Q: The target is a bacterial zinc resistance-associated protein, with this sequence: MKLLFVLLLPIAIPAFAQPPHGDHHQPHHGHQQLGHGHAHGAGAHAPYAGLEERSIKALSEQEIKDLRAGRGMAMALAAELNGYPGPLHTLELARELELTPEQEQRTRQLFAEMQQEAGRLGEKLVDAEEALDRLFREQEATPDSVLKASMEAAELRGQLRATHLLSHLEMMAVLSPEQVERYNTLRGYR

The starting design is a 66-residue minibinder: MSSPTDADYDRLEELIQKLMDSGPDYAEDYSELMDFLEEMMAQATAMGDDPSELEQLAQSLSRYMA

Computed backbone of the complex, before any changes:
Amino acid sequence: MKLLFVLLLPIAIPAFAQPPHGDHHQPHHGHQQLGHGHAHGAGAHAPYAGLEERSIKALSEQEIKDLRAGRGMAMALAAELNGYPGPLHTLELARELELTPEQEQRTRQLFAEMQQEAGRLGEKLVDAEEALDRLFREQEATPDSVLKASMEAAELRGQLRATHLLSHLEMMAVLSPEQVERYNTLRGYR
Amino acid sequence: MSSPTDADYDRLEELIQKLMDSGPDYAEDYSELMDFLEEMMAQATAMGDDPSELEQLAQSLSRYMA
């Protein structure tokens, strides 16, 4: 089923949250004229093949869309998994948590405010990654320019993560302790 | 009640794509997807099918969108 391969995509950790991947593995058995004893697909020892066609080599088109939309991209796990509910999942569980109309309105407002700021920072991060990509593409990279561009991107990534984490922190002023406990139980966190 | 069909998986893919293409106001698209996915898991469980791939997808989406 083609759908099952697509359904596994959300498991991948976003590239901007990890250092560049340098691992590759051998042996590879592929369709080849000469070489190894039997074939693997050519992509098995070329995990970056085709990615050189990206507009920004370090960001997939989906990652660019996600950054611009202010999506979570798993940036708030430190809050979510330590007992700090997020606004998106609070809205998902609004009926089960018995949110009052005021709580629901405040949660929607928090979500919208987070989305606006995360989208703003996400656009800046896309621009910073493009600028870093351009240094190498134009053969203008120096130790100083690479360090500066990398630190600018890292600062934006930190601000973006904090924006998502702060929305979870703010939810603690909206929800009662009983609702927070119920949220964690419903989410399976205990 | 029946096991999830090829049409159900086609709809699931459509809802996933709609969410992944959505803009900053994506909470409604997320809720629609998760409701449909829960229905599919309930159908699979009721028919004695293994719902684990659907459950794994639900967990991954929930983590990623948080």
């Amino acid at each position: 089923m083609k759908l099952l391969f697509v359904l596994l995509l959300p498991i991948a950790i976003p590239a901007f949250a990890q250092p560049p991947h340098g691992d590759h593995h051998q042996p590879h058995h592929g369709h080849q004229q000469l070489g190894h004893g039997h074939a693997h697909g050519a992509g098995a020892h070329a995990p970056y093949a085709g990615l050189e066609e990206r507009s920004i080599k370090a960001l997939s088109e989906q990652e660019i869309k996600d950054l611009r939309a202010g999506r979570g991209m798993a940036m708030a796990l430190a809050a979510e998994l330590n007992g700090y509910p997020g606004p998106l999942h609070t809205l998902e569980l609004a009926r089960e948590l018995e949110l009052t109309p005021e709580q629901e309105q405040r949660t929607r407002q928090l979500f919208a405010e987070m989305q606006q700021e995360a989208g703003r920072l996400g656009e800046k991060l896309v621009d910073a990654e493009e600028a870093l990509d351009r240094l190498f593409r134009e053969q203008e990279a120096t130790p100083d320019s690479v360090l500066k561009a990398s630190m600018e991107a890292a600062e934006l990534r930190g601000q973006l993560r904090a924006t998502h984490l702060l929305s979870h922190l703010e939810m603690m002023a909206v929800l009662s302790p009983e609702q927070v406990e119920r949220y964690n139980t419903l989410r399976g966190y205990r | 009640m029946s096991s999830p069909t090829d049409a159900d998986y086609d709809r699931l893919e459509e809802l996933i794509q709609k969410l992944m293409d959505s803009g900053p106001d994506y909470a409604e698209d997320y809720s629609e997807l998760m409701d449909f996915l829960e229905e599919m898991m309930a159908q699979a469980t009721a028919m004695g099918d293994d719902p684990s791939e659907l459950e794994q997808l639900a967990q991954s989406l929930s983590r990623y969108m948080a």

What does the site on the target look like?

A: It consists of helices and a loop running from G70 to A74. It offers nonpolar side chains such as L77, L88 and F111 among charged ones such as D66, R71, E80 and E92. All structures and binding outcomes here are computed, not measured.

Q: The starting design is the running best for now. Would Y26G/E38N be expected to change how it binds?

A: Yes, it is predicted to bind more weakly. Both mutations lie in binder helix 2. Neither design settles into a reliable position on the target, so contacts cannot explain the result. Glycine removes an aromatic ring and tends to loosen helices, which may matter, but its effect cannot be separated from the loss of charge at position 38. The starting design stays.

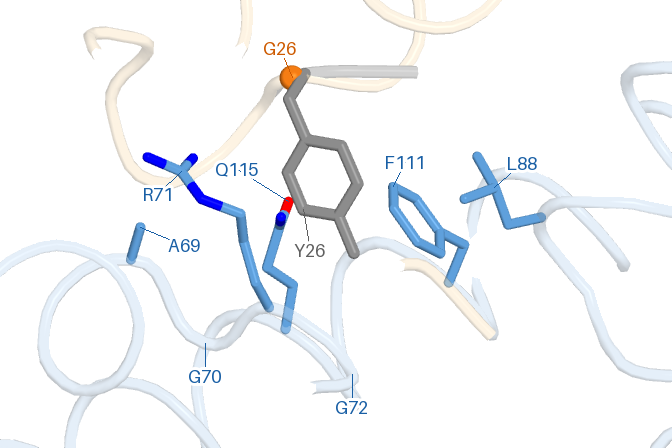
Y26G near target G70, R71 and F111, with the old side chain in gray, the new one in orange and the target's residues in blue. Each close-up shows one of several predicted models, with close polar atoms joined by dashes; the description keeps to bonds found in a majority of the models.

Q: Is the E53D variant predicted to be the better binder?

A: No, it is predicted to be comparable. The mutation shortens a side chain in binder helix 3 by one carbon and keeps its negative charge. The binder's placement remains uncertain, and E53 is retained.

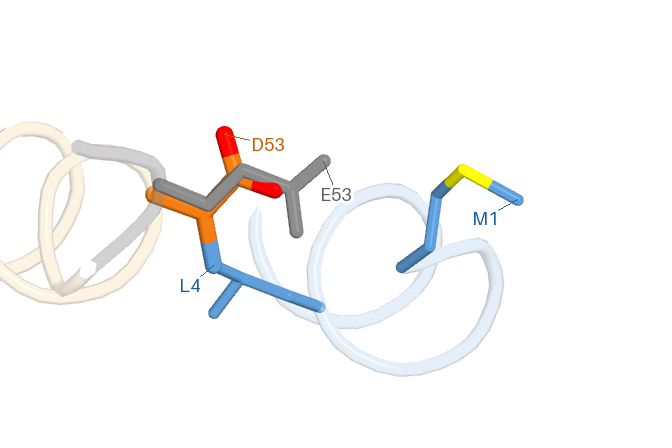
E53D, shown with target M1 and L4.

Q: True or false: P24E is predicted to bind less tightly than the running best.

A: False; predicted binding is roughly equal. A rigid proline in a binder loop becomes a flexible, acidic glutamate. This variant can be placed on the target, but the new side chain only grazes target Q115, probably too lightly to help. It is not carried forward.

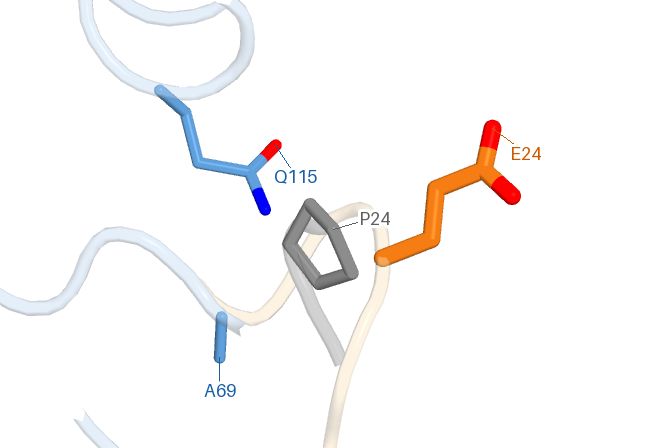
P24E, shown with target A69 and Q115.

Q: Would S22A/R63D make any difference to binding?

A: No, essentially none is predicted. S22A takes a hydroxyl from a binder loop, and R63D reverses a charge in helix 3. With no dependable bound arrangement before or after, the tie says little about what either residue could do in a formed interface. Both mutations are dropped.

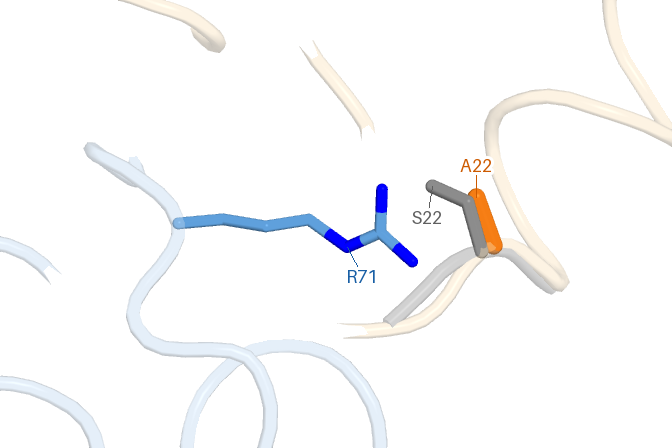
S22A, shown with target R71.

Q: Does A66I give a better predicted binder?

A: Yes, it is predicted to be better. The binder now has a defined position, with its C-terminal isoleucine resting against target A76, L77 and E80. A larger, branched hydrocarbon can cover nonpolar surface that alanine's methyl group cannot reach, which plausibly anchors this end of the chain. The A66I variant becomes the running best.

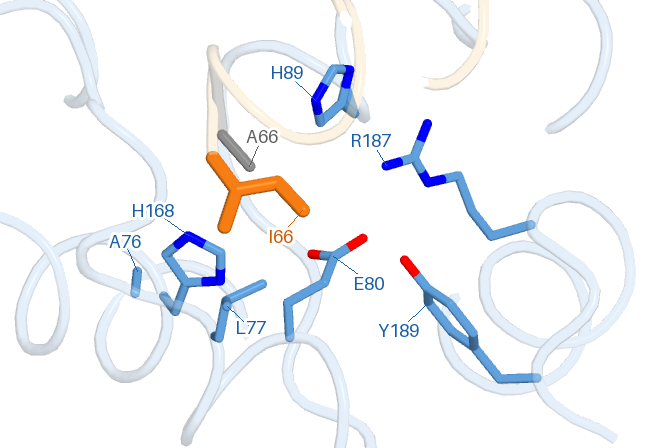
A66I among target residues including A76, L77 and E80.

Q: True or false: adding S31F weakens predicted binding.

A: False; it is predicted to bind far more tightly. Serine at this position in binder helix 2 has no lasting contact, whereas phenylalanine lies against target L88, L91 and E92. Burying the ring against the leucines is the likely source of the gain. Binder E28 also forms a salt bridge with target R108. S31F joins A66I in the running best.

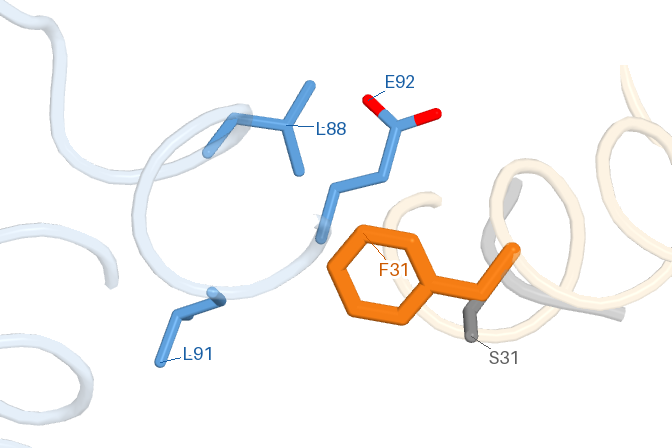
S31F, shown with target L88, L91 and E92.

Q: Would D49E leave the binder binding any differently?

A: No, the prediction is essentially unchanged. This binder loop position keeps its negative charge, and neither the shorter nor the longer side chain engages the target consistently. D49 stays.

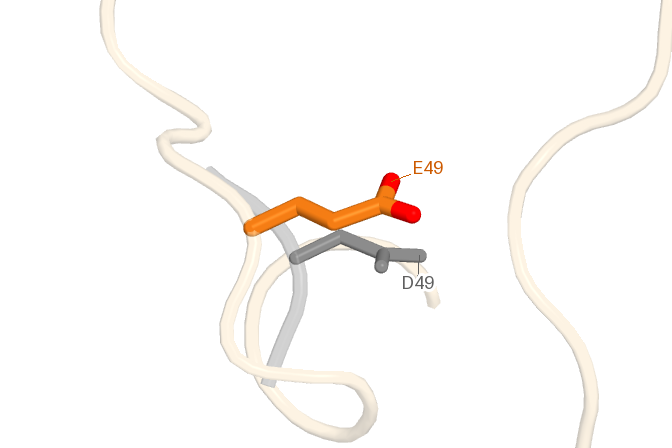
D49E, with no target residue near enough to be drawn.

Q: Is M20K/L61I predicted to improve on the running best?

A: Yes, it is predicted to bind better. In binder helix 1, K20 does what methionine did, leaning on target Q62 and hydrogen bonding through its backbone to target Q62 and R71. In helix 3, I61 gives up the contact that leucine had with target I11. Elsewhere, binder Y30 gains a hydrogen bond to target H89, while binder Y9 leaves target M1.

The new bond may help, but the contacts at the mutated positions do not explain the gain, and neither mutation can be credited alone. Both are carried forward.

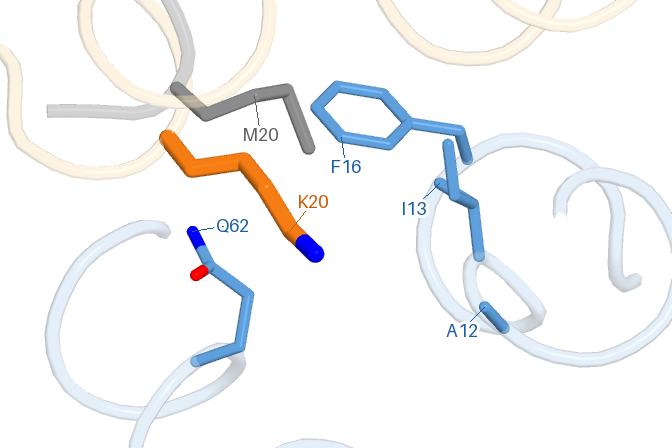
M20K, shown with target A12, I13, F16 and Q62.

Q: True or false: the S22N variant is expected to bind less tightly.

A: True, and the predicted loss is large. In its loop, binder S22 hydrogen bonds to target R71 through both backbone and side chain. Asparagine bonds to target D66 and R71 and touches A69, but loses the backbone bond.

Its neighbours shift too. Binder K20 loses its backbone bond to target R71, and binder D21 its salt bridge with target K65. Binder Y26 trades target G70 for Q115, and binder L19 settles against target R71. The larger side chain seems to disturb a network that the new contacts cannot replace. S22 stays.

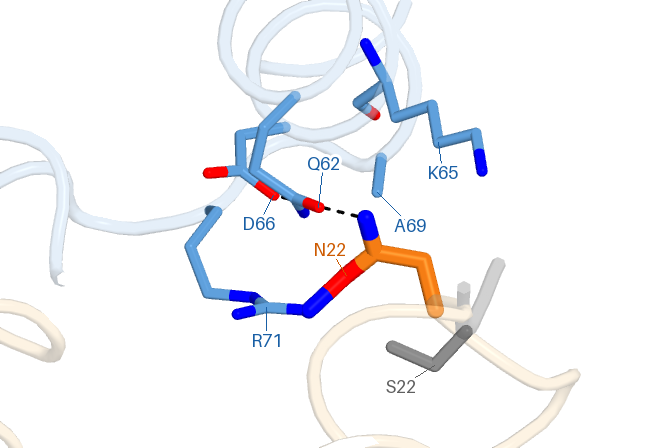
S22N among target residues including K65, D66, A69 and R71.

Q: Would Y64F/I66Y alter predicted binding?

A: Yes, it is predicted to be far weaker. In binder helix 3, F64 keeps the packing on target D66 and M73 and the backbone bonds with M73 and A74, and adds contact with target P14. Without the hydroxyl, however, it cannot hydrogen bond to D66.

Binder Y66 keeps isoleucine's packing partners, reaches target H89 and R187, and hydrogen bonds to target E80, R187 and Y189, but loses the backbone pairing with target M75. The lost bonds may outweigh the added contacts, though either mutation could be responsible. Neither is kept.

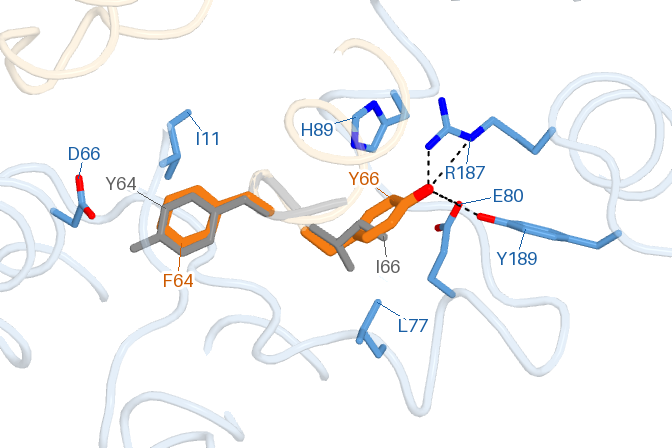
Y64F and I66Y among target residues including D66, L77, E80, R187 and Y189.

Q: Is the S22D variant predicted to be the better binder here?

A: No, it is predicted to be far worse. Aspartate might seem a natural partner for target R71, yet it forms no salt bridge, keeping the backbone bond and losing serine's side-chain bond. R71 also loses its backbone bond from binder K20 and its contact with binder M65. Together with S22N, this suggests that once the binder is docked, small size and bond geometry matter more here than charge. Serine is retained.

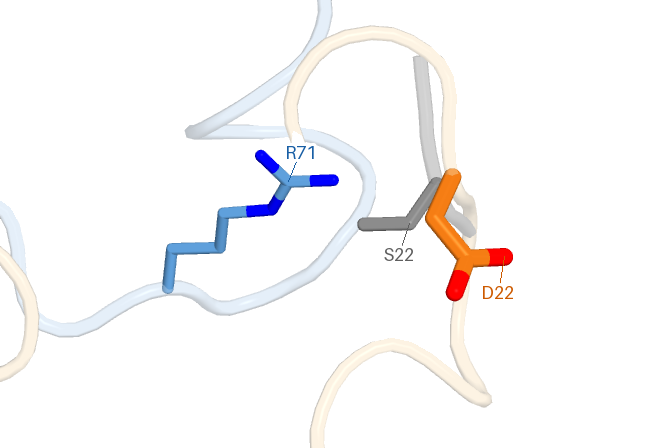
S22D, shown with target R71.

Q: True or false: E13I lowers predicted affinity.

A: False; predicted affinity is about equal. Neither glutamate nor isoleucine at this spot in binder helix 1 holds a contact with the target, so the added hydrophobic surface apparently finds nothing to cover. The running best is unchanged.

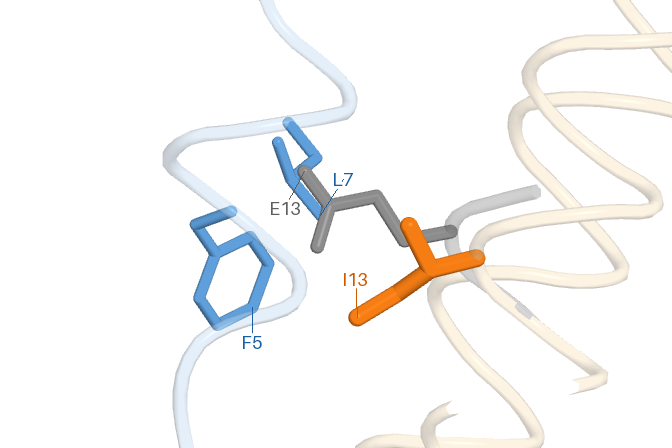
E13I, shown with target F5 and L7.

Q: Would Y30N/I66Q bind any differently from the running best?

A: Yes, far more weakly in the prediction, and it no longer docks reliably. In the running best, Y30 in helix 2 lies against target L88, H89 and E92 and hydrogen bonds to H89 and E92. Binder I66 covers target A76, L77 and E80 and pairs its backbone with target M75. Polar amides probably replace that packing poorly, though each mutation's share is unknown. Both are discarded.

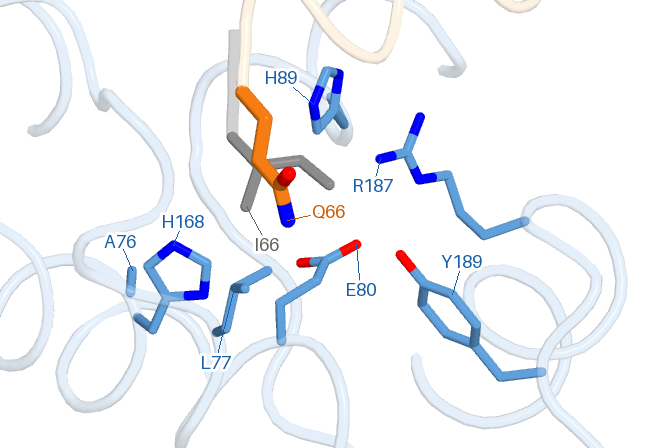
I66Q among target residues including A76, L77 and E80.

Q: Is L19F/I66E expected to be the stronger binder?

A: No, it is expected to be much weaker. In binder helix 1, F19 keeps the backbone bond to target R71 and adds packing against it, while binder Y64 picks up target I11. Binder E66 still touches target A76, L77 and E80, and gains a hydrogen bond to target H89 and a salt bridge with target R187.

However, its backbone pairing moves from target M75 to A76, and its negative charge sits close to that of target E80. Repulsion and the shifted backbone are plausible costs, but L19F may contribute too. Neither is kept.

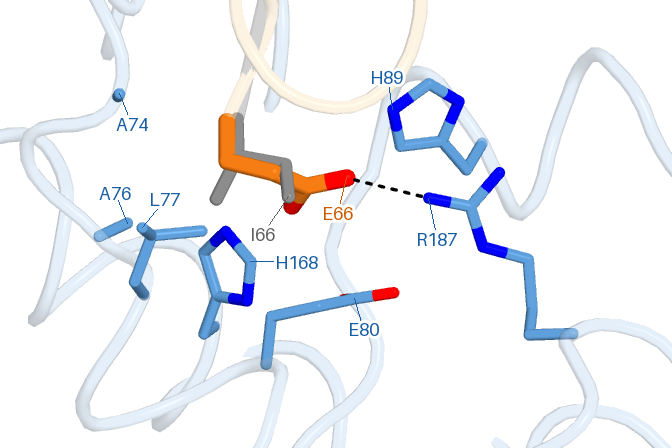
I66E among target residues including A76, E80, H89 and R187.

Q: True or false: L12G is predicted to bind less tightly than the running best.

A: True, predicted binding is weaker. Neither residue at this position in binder helix 1 has a persistent target contact, and binder K20 gaining contact with target I11 does not explain a loss. Glycine may destabilize the helix or remove packing within the binder. L12 stays.

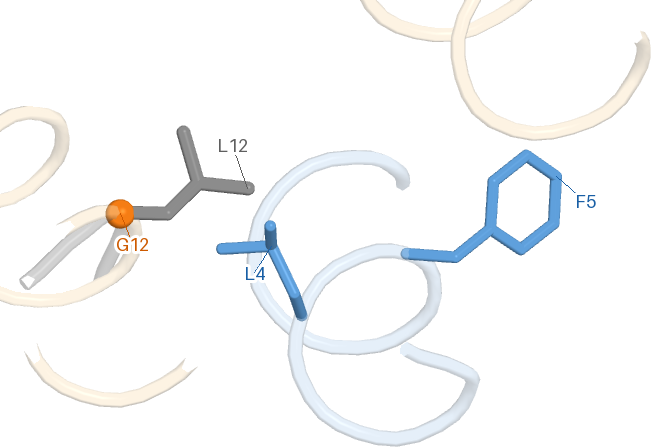
L12G, shown with target L4 and F5.

Q: Would S22Q/Y30R change the computed binding?

A: Yes, computed binding is far weaker, and the binder's position becomes uncertain. Glutamine replaces the small loop serine that bonds to target R71, while a flexible, charged arginine replaces the helix 2 ring that lies on target L88, H89 and E92. Either could disrupt the interface, and this variant does not separate them. Both are dropped.

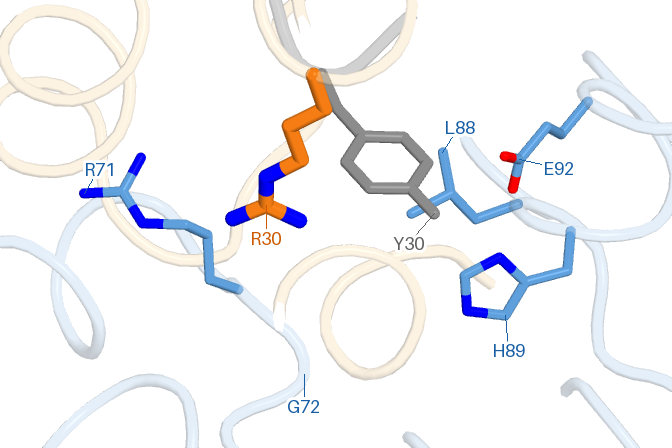
Y30R, with the variant laid onto the earlier design's pose, near target R71, L88, H89 and E92.

Q: Is the A27F variant predicted to bind better?

A: No, it is predicted to be far worse. Alanine in binder helix 2 already touches target F111, and phenylalanine meets the same partner. Binder Y26 loses its packing on target G70, while binder K20 and Y64 pick up target I11 and P14, respectively. The ring may be too bulky for a close fit, nudging the binder out of place. A27 stays.

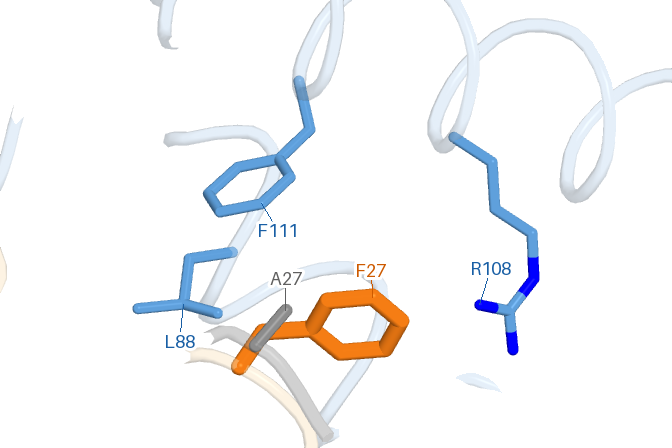
A27F, shown with target L88, R108 and F111.

Q: Which design is best overall?

A: The M20K/S31F/L61I/A66I variant, which has a confidently modelled interface and is predicted to bind far better than the start. Its sequence is: MSSPTDADYDRLEELIQKLKDSGPDYAEDYFELMDFLEEMMAQATAMGDDPSELEQLAQSISRYMI

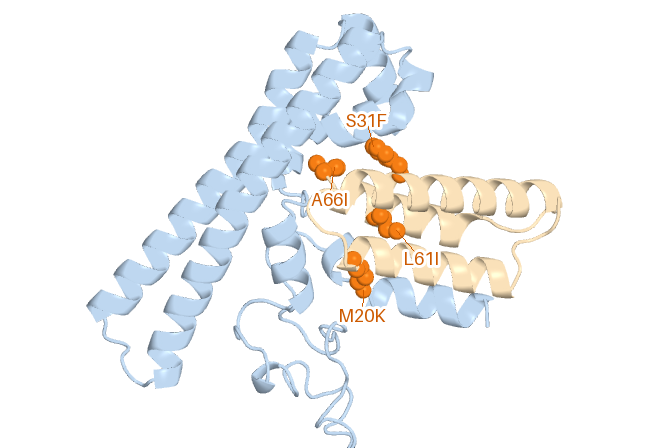
The whole final complex, with the target in pale blue, the binder in pale orange and the side chains that differ from the start as orange spheres.

Q: What does this target want from a binder?

A: The predictions favor hydrophobic anchors that fit their patches: phenylalanine at binder position 31 against target L88 and L91, and isoleucine at 66 against target A76 and L77. They favor small residues where space seems tight, with serine at 22 bonding to target R71 and alanine at 27 against target F111.

Binder tyrosines combine packing with hydrogen bonds, Y26 at target G70, Y30 at target H89 and E92, and Y64 at target D66, though each is mutated only alongside another position. Backbone bonds complete the interface, from binder positions 19, 20 and 22 to target R71, and from 64 and 66 to target M73 through M75. Binder K20 and I61 are supported only as a pair.

The predictions disfavor asparagine or aspartate at binder position 22, a bulky ring at 27 and glycine in place of the helical L12. Paired mutations also caution against tyrosine, glutamine or glutamate at 66. Extra contacts are not favored when they come at the expense of the backbone bonds in and beside the target's loop.